Biochemist: What surface does this minibinder cover on its target, an antibiotic biosynthesis monooxygenase from Pseudomonadota?

The target sequence: MVLEIADMEIKPGLEQEFEQAVQASLPIFRKAPGFIDLSLQRGIENPARYRVLLRWKTLEDHTEGFRKSEGFQQWRQLVGHCFVDAPHVDHSVCVVQS

The starting binder: SLEEEFAEVEEELAEIAAGSSKGPFFHRAMPIFRSLFEEAMEEGDREAAEQILEDFREFLRFLRRQNQ

The predicted pose of the binder on its target:
Amino acid sequence: MVLEIADMEIKPGLEQEFEQAVQASLPIFRKAPGFIDLSLQRGIENPARYRVLLRWKTLEDHTEGFRKSEGFQQWRQLVGHCFVDAPHVDHSVCVVQS
Amino acid sequence: SLEEEFAEVEEELAEIAAGSSKGPFFHRAMPIFRSLFEEAMEEGDREAAEQILEDFREFLRFLRRQNQ
């Protein structure tokens, strides 16, 4: 299991639309092989900064599966215009959990 | 039928869009829901079609909560 963190800044005035777009995107992700879950985190210190936290069964489910799928293009259609700049994306595994 | 339920949810979104400055966003989202629903129905995957309807209904509920 792998955590993807997509970290982005949202254009002023598009915050609510971005949140709605992420909500609308859930069926896209549910169809994706290896998808586990998604949450959207809004920054407290900077409310224009968001992080999409996604869990995948494997790294390749995201990088080789979803990232190259029609689902990724549909995701970009819903959210792409909201970003100030390209999101920073990285991956991690949980090594300590309470 | 699932097709009739989907059409009802589409009409509800259209009503929300008509009263909102976010019309362009709704025009991008609607075809995606429709494409996913139609694909599930064509494949005979009733469970997926029902899940898509549930996601679409939850999206509408989310929109209404944010507009309050």

Structural biologist: A helical patch, running from target Gln16 to Lys31 and taking in Gln74, Gln77 and Leu78. The binder meets it with its second and third helices and the loop before them. Every structure and outcome here is computed, not measured. Substitutions are all in the binder, and each variant is compared with the baseline, the best design so far.

Biochemist: Take glutamine 51 to tyrosine with leucine 63 to alanine. In helix 3, Gln51 rests against target Arg30, and Leu63 against Gln20.

Structural biologist: That variant scores below the baseline. Tyr51 still meets Arg30, but Ala63 is probably too short to reach the target. Binder Lys22 also loses its hydrogen bond to Gln16.

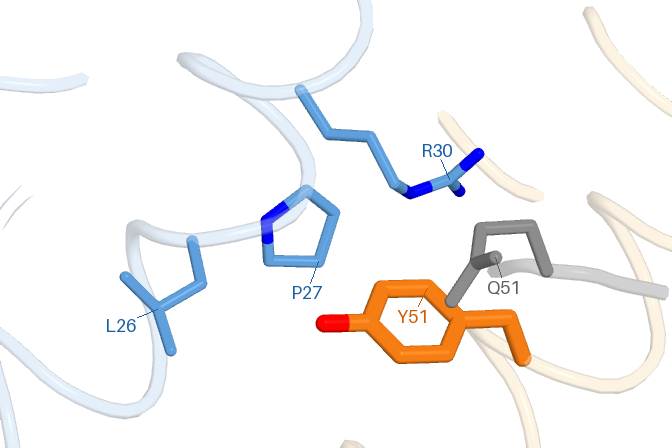
Glutamine 51 to tyrosine near target Leu26, Pro27 and Arg30, with the old side chain gray, the new one orange and target residues blue. In every panel, a dashed line is a polar contact in that particular model; only those that persist from model to model count as bonds in the text.

Biochemist: What about lysine 22 to arginine with leucine 63 to valine? Lys22, in the loop, hydrogen-bonds to target Gln16, while Leu63 touches Gln20.

Structural biologist: This comes out far ahead in the prediction and becomes the baseline. Arg22 hydrogen-bonds to target Gln20, and Val63 stays against that same residue. Arginine's extra donors may suit these amides, or compact valine may fit better; the pair doesn't tell us which.

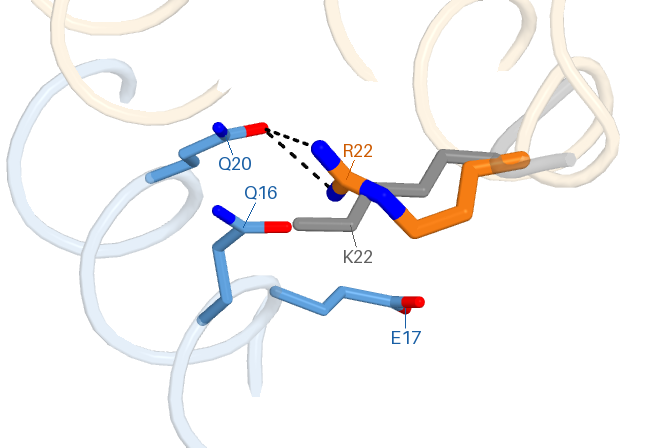
Lysine 22 to arginine, with target Gln16, Glu17 and Gln20.

Biochemist: And phenylalanine 25 to methionine, phenylalanine 26 to isoleucine and glutamine 66 to asparagine? In helix 2, Phe25 covers target Glu17, Gln20 and Ala21, and Phe26 grazes Gln20. Gln66, in helix 3, hydrogen-bonds to Gln16, Glu19 and Gln20.

Structural biologist: They are predicted to be strongly deleterious. Met25 misses target Ala21, Ile26 has no lasting contact, and Asn66 only brushes Gln16 and Gln20. Being a carbon shorter, asparagine probably cannot span those hydrogen bonds.

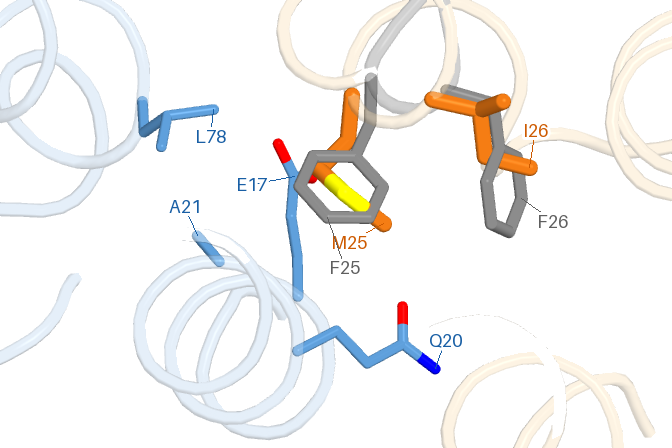
Phenylalanine 25 to methionine and phenylalanine 26 to isoleucine, with target Glu17, Gln20, Ala21 and Leu78.

Biochemist: Suppose we combine phenylalanine 25 to leucine with glutamate 50 to arginine. Phe25 lies on target Glu17, Gln20 and Ala21; Glu50, in helix 3, has no regular partner there.

Structural biologist: The variant falls behind in the prediction. Leu25 keeps the same neighbors and Arg50 stays off the target, so the contacts don't explain it.

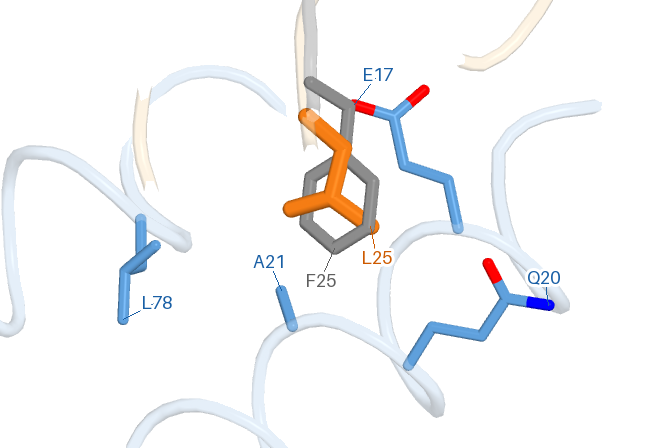
Phenylalanine 25 to leucine, with target Glu17, Gln20, Ala21 and Leu78.

Biochemist: How about glutamate 39 to tyrosine with phenylalanine 62 to lysine? Glu39, in helix 2, forms a salt bridge with target Lys31. Phe62, in helix 3, lies across Glu19, Gln20 and Gln23.

Structural biologist: It scores far below the baseline. Lys62 keeps those neighbors and adds a salt bridge to target Glu19, but Tyr39 loses hold of Lys31. The new charge pair apparently cannot replace the old one and a broad aromatic face.

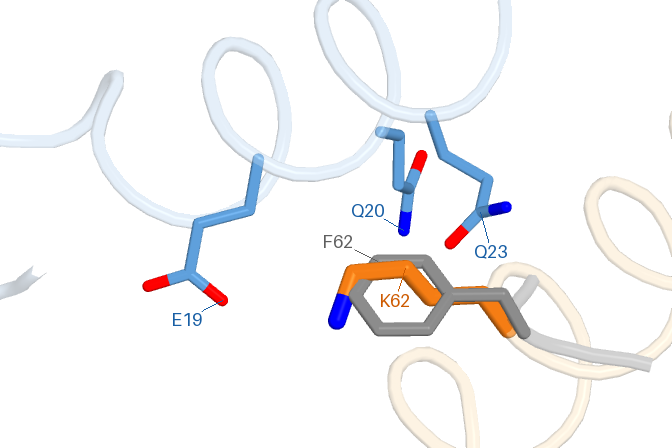
Phenylalanine 62 to lysine, with target Glu19, Gln20 and Gln23.

Biochemist: Consider phenylalanine 25 to leucine, phenylalanine 26 to tyrosine and arginine 28 to threonine. Phe25 covers target Glu17, Gln20 and Ala21, and Phe26 skims Gln20. Arg28, also in helix 2, forms a salt bridge with Glu17 and a hydrogen bond with His81.

Structural biologist: The combination is predicted to be beneficial, and all of it carries into the new baseline. Leu25 sits on target Gln20 and Ala21, while Thr28 trades arginine's polar links for packing against Gln77 and Leu78. Tyr26 leans on Gln20 and hydrogen-bonds to it, plausibly through its added hydroxyl, and binder Asn67 now bonds to Gln20 too. Since Leu25 also appeared in a losing variant, I suspect the other substitutions matter more.

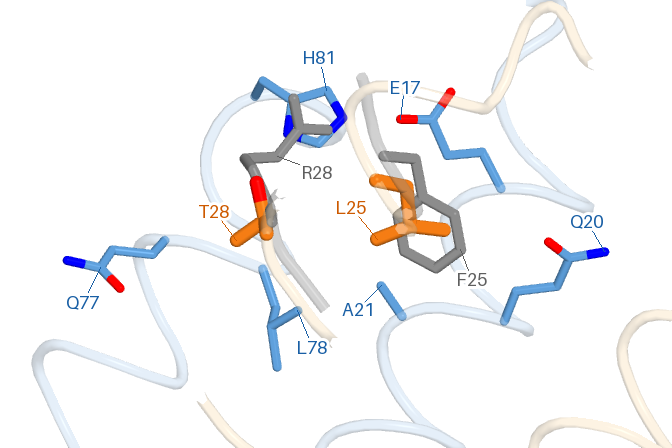
Phenylalanine 25 to leucine and arginine 28 to threonine, with target Glu17, Gln20, Ala21, Gln77, Leu78 and His81.

Biochemist: What of phenylalanine 33 to tyrosine, phenylalanine 59 to isoleucine and asparagine 67 to glutamate? Phe33, in helix 2, touches target Ala24 and Pro27. In helix 3, Phe59 spans Gln20, Gln23 and Ala24, and Asn67 bonds to Gln20.

Structural biologist: That lands far behind in the prediction. Tyr33 adds a hydrogen bond to the backbone of target Ala24, but Ile59 reaches only Ala24, and Glu67 disengages. Binder Arg22 loses Gln16 and Glu17 as well. Uncovering the target's glutamines may be costly.

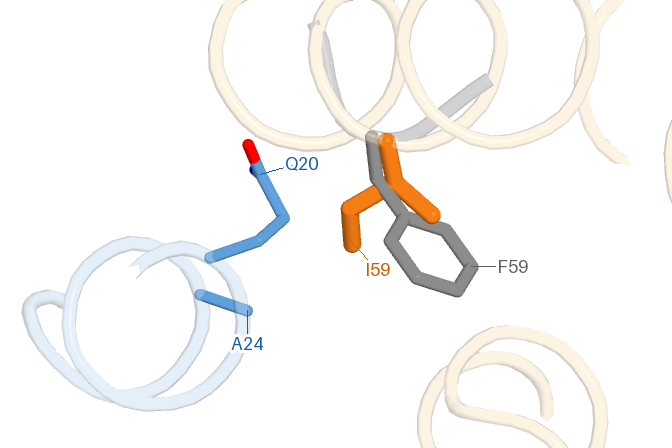
Phenylalanine 59 to isoleucine, with the old binder laid onto the new pose beside target Gln20 and Ala24.

Biochemist: Now glycine 19 to alanine, phenylalanine 56 to leucine and glutamate 58 to glutamine. Gly19, in helix 1, and Phe56, in helix 3, make no steady target contact; Glu58 just brushes target Gln23.

Structural biologist: This scores below the baseline. The new residues are equally peripheral, yet binder Tyr26 stops packing against target Gln20, and binder Leu36 against Ile28. Perhaps shrinking Phe56 alters how the binder's helices sit together.

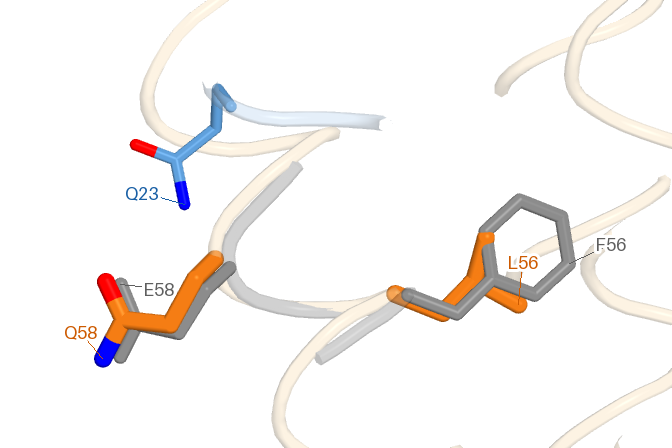
Glutamate 58 to glutamine and phenylalanine 56 to leucine, with target Gln23.

Biochemist: And glycine 19 to alanine with leucine 60 to isoleucine, in helix 3? Neither old residue engages the target.

Structural biologist: They are predicted to be neutral, so the baseline stays. The replacements don't engage it either, which suggests Ala19 was not the previous variant's problem.

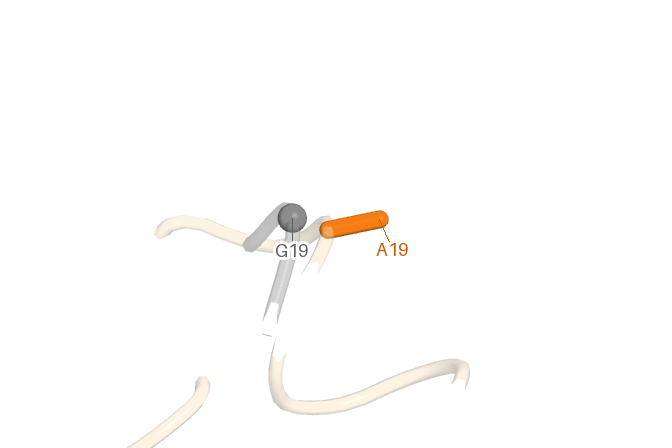
Glycine 19 to alanine, with no target residue close enough to draw.

Biochemist: Take phenylalanine 33 to leucine with phenylalanine 59 to histidine. Phe33 covers target Ala24 and Pro27; Phe59 covers Gln20, Gln23 and Ala24.

Structural biologist: The predicted effect is strongly deleterious. Leu33 retains only target Pro27. His59 keeps its neighbors and bonds to the Gln20 backbone, while binder Tyr26 loses its bond to Gln20. The patch around Ala24 probably prefers large nonpolar rings.

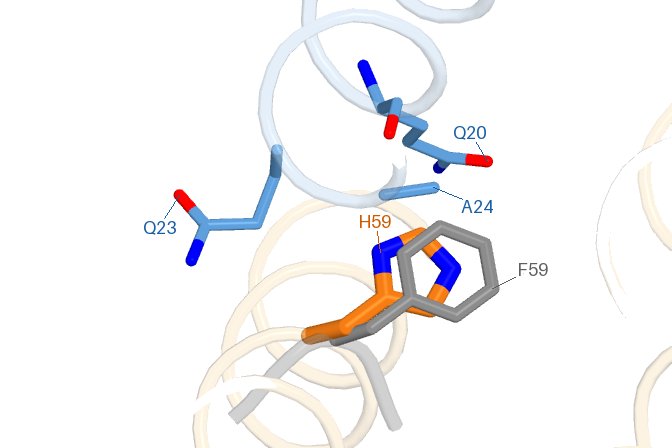
Phenylalanine 59 to histidine, with target Gln20, Gln23 and Ala24.

Biochemist: What happens with leucine 36 to valine and phenylalanine 62 to proline? Leu36, in helix 2, sits on target Pro27 and Ile28; Phe62 on Glu19, Gln20 and Gln23.

Structural biologist: The variant scores far below the baseline. Val36 swaps target Ile28 for Lys31, and Pro62 hardly reaches Gln20. Proline lacks a backbone NH and may distort the helix, which would explain binder Val63 and Gln66 also losing contacts.

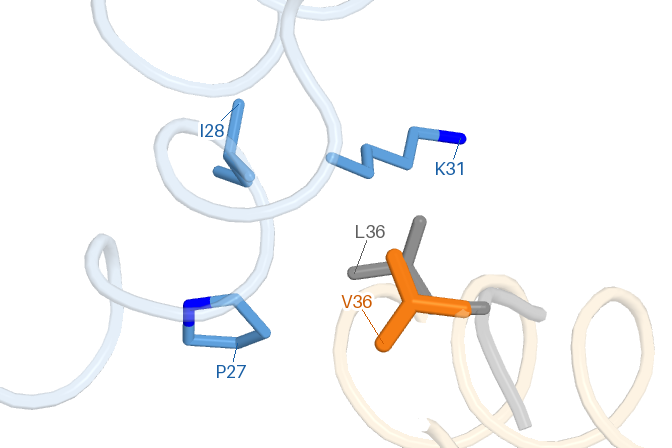
Leucine 36 to valine, with target Pro27, Ile28 and Lys31.

Biochemist: How about arginine 22 to histidine with glutamate 58 to aspartate? Arg22 now bonds to target Gln16 and lies against it and Glu17. Glu58 grazes Gln23.

Structural biologist: It comes out level in the prediction, leaving the baseline unchanged. His22 bonds to target Glu17 and touches Gln20, while Asp58 remains marginal. The loop seems able to exchange one polar partner for another.

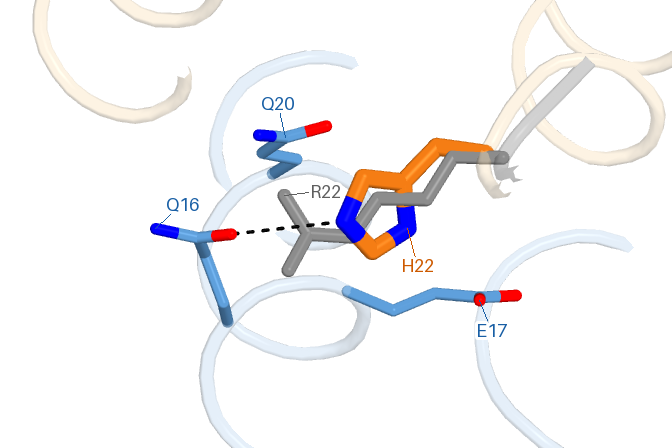
Arginine 22 to histidine, with target Gln16, Glu17 and Gln20.

Biochemist: Consider alanine 29 to isoleucine, leucine 36 to aspartate and phenylalanine 59 to tyrosine. Ala29, in helix 2, skims target Ala24 and Leu78. Leu36 covers Pro27 and Ile28, and Phe59 covers Gln20, Gln23 and Ala24.

Structural biologist: Together they fall far behind in the prediction. Ile29 packs against target Ala24 and Leu78, Asp36 pairs with Lys31, and Tyr59 bonds to the Gln20 backbone. But both Asp36 and binder Ile32 lose target Ile28, and that nonpolar cover may be worth more than the gains.

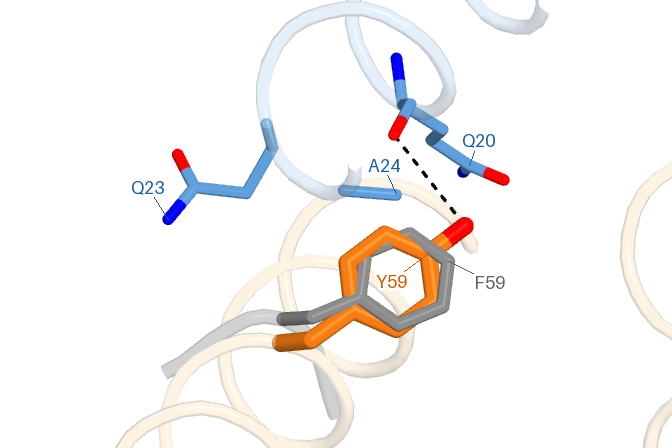
Phenylalanine 59 to tyrosine, with target Gln20, Gln23 and Ala24.

Biochemist: And tyrosine 26 to tryptophan with valine 63 to methionine? Both old residues touch target Gln20, and Tyr26 hydrogen-bonds to it.

Structural biologist: That is predicted to be severely deleterious. Met63 still touches target Gln20, but Trp26 loses the target, and binder Arg22 packs less. Larger side chains may crowd this spot, and tryptophan lacks tyrosine's hydroxyl.

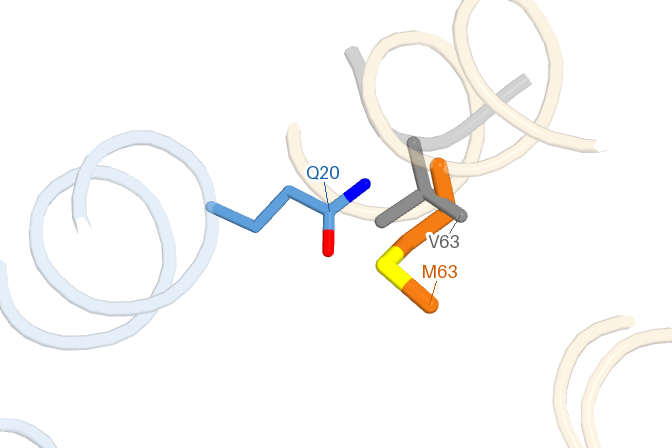
Valine 63 to methionine, with target Gln20.

Biochemist: What about arginine 22 to histidine, leucine 36 to isoleucine and phenylalanine 62 to methionine? Arg22 engages target Gln16 and Glu17, Leu36 meets Pro27 and Ile28, and Phe62 spans Glu19, Gln20 and Gln23.

Structural biologist: This scores below the baseline. Ile36 and Met62 keep their neighbors, and Ile36 adds target Lys31, but His22 only rests on Glu17, without a hydrogen bond. Histidine was tolerated earlier, so side-chain shape at binder position 36 or 62 may be responsible.

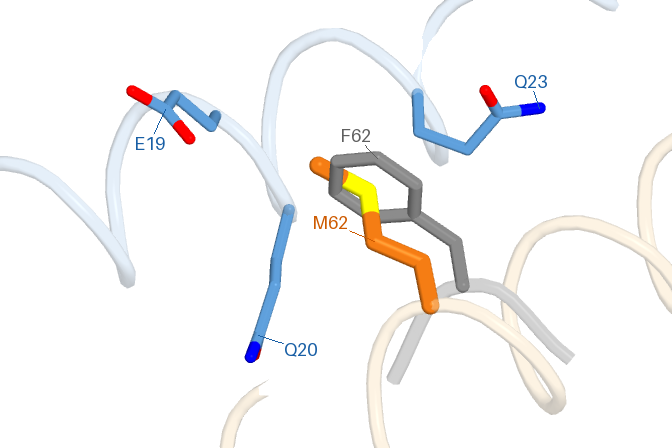
Phenylalanine 62 to methionine, with target Glu19, Gln20 and Gln23.

Biochemist: Take isoleucine 32 to threonine, phenylalanine 59 to leucine and valine 63 to tyrosine. Ile32, in helix 2, bridges target Ile28, Gln74 and Leu78. Phe59 covers Gln20, Gln23 and Ala24, and Val63 touches Gln20.

Structural biologist: The prediction puts it far behind. Thr32 keeps only target Ile28, and Leu59 lets go of Gln20. Tyr63 still touches Gln20, but binder Tyr26 and Arg22 lose their hydrogen bonds. Thinner nonpolar packing and crowding could both contribute.

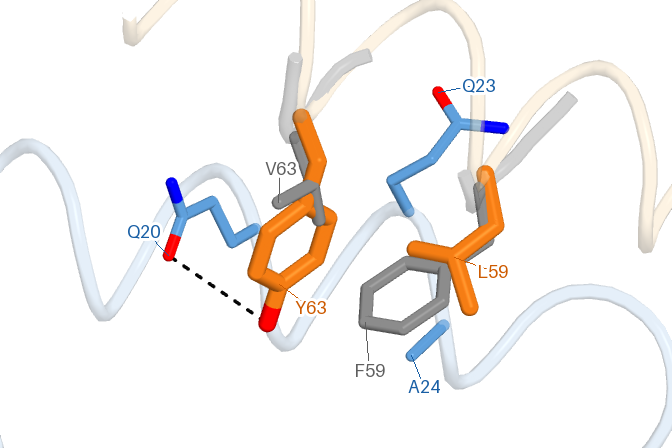
Phenylalanine 59 to leucine and valine 63 to tyrosine, with target Gln20, Gln23 and Ala24.

Biochemist: And glutamate 8 to alanine and glycine 19 to alanine in helix 1, with serine 21 to proline in the loop? None has a steady target contact.

Structural biologist: The predicted effect is neutral, and the baseline stands. The new residues also stay clear of the target, probably why they matter little.

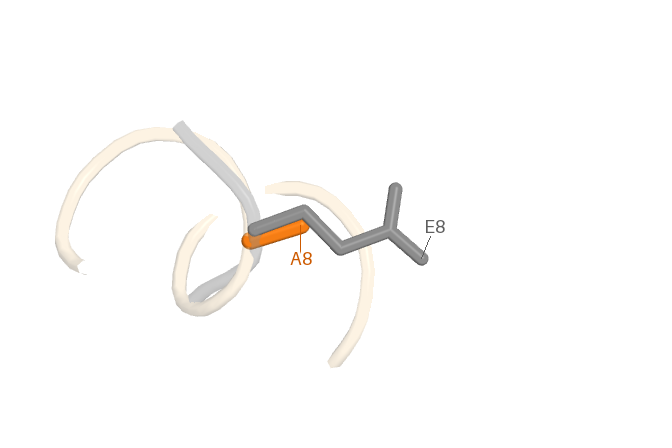
Glutamate 8 to alanine, with no target residue close enough to draw.

Biochemist: Which design is best overall?

Structural biologist: The one carrying Arg22, Leu25, Tyr26, Thr28 and Val63. It scores far above the start, and its predicted interface is confident.

Its sequence: SLEEEFAEVEEELAEIAAGSSRGPLYHTAMPIFRSLFEEAMEEGDREAAEQILEDFREFLRFVRRQNQ

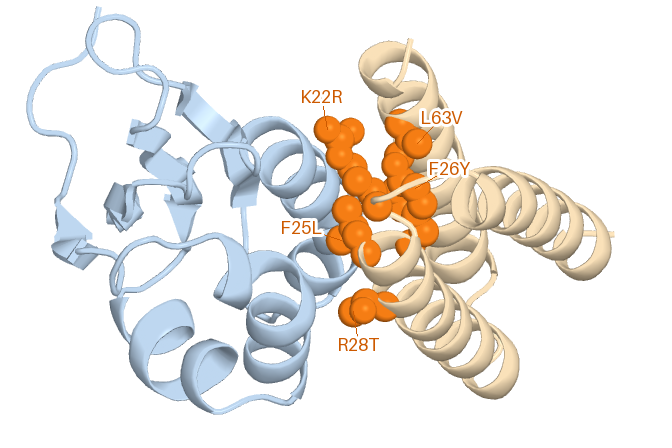
The final complex, target pale blue and binder pale orange, with side chains that differ from the start as orange spheres.

Biochemist: So what does this target want from a binder?

Structural biologist: Substitutions came in groups, so each preference is an inference. The predictions favor a nonpolar center: binder Phe33 and Phe59 over target Ala24, Leu36 on Pro27 and Ile28, and Ile32 reaching Leu78. Around target Gln20, they favor Phe62's broad ring, a compact Val63, and hydrogen bonds from Tyr26, Gln66 and Asn67. Binder position 22 suits a hydrogen-bond donor such as arginine. At the rim, the best design pairs its Glu39 and Asp55 with target Lys31 and Arg30.

The predictions disfavor smaller or more polar residues in that center, bulk at binder position 63, and proline within helix 3. Above all, avoid giving up packing for a new hydrogen bond or salt bridge at binder positions 36 and 59.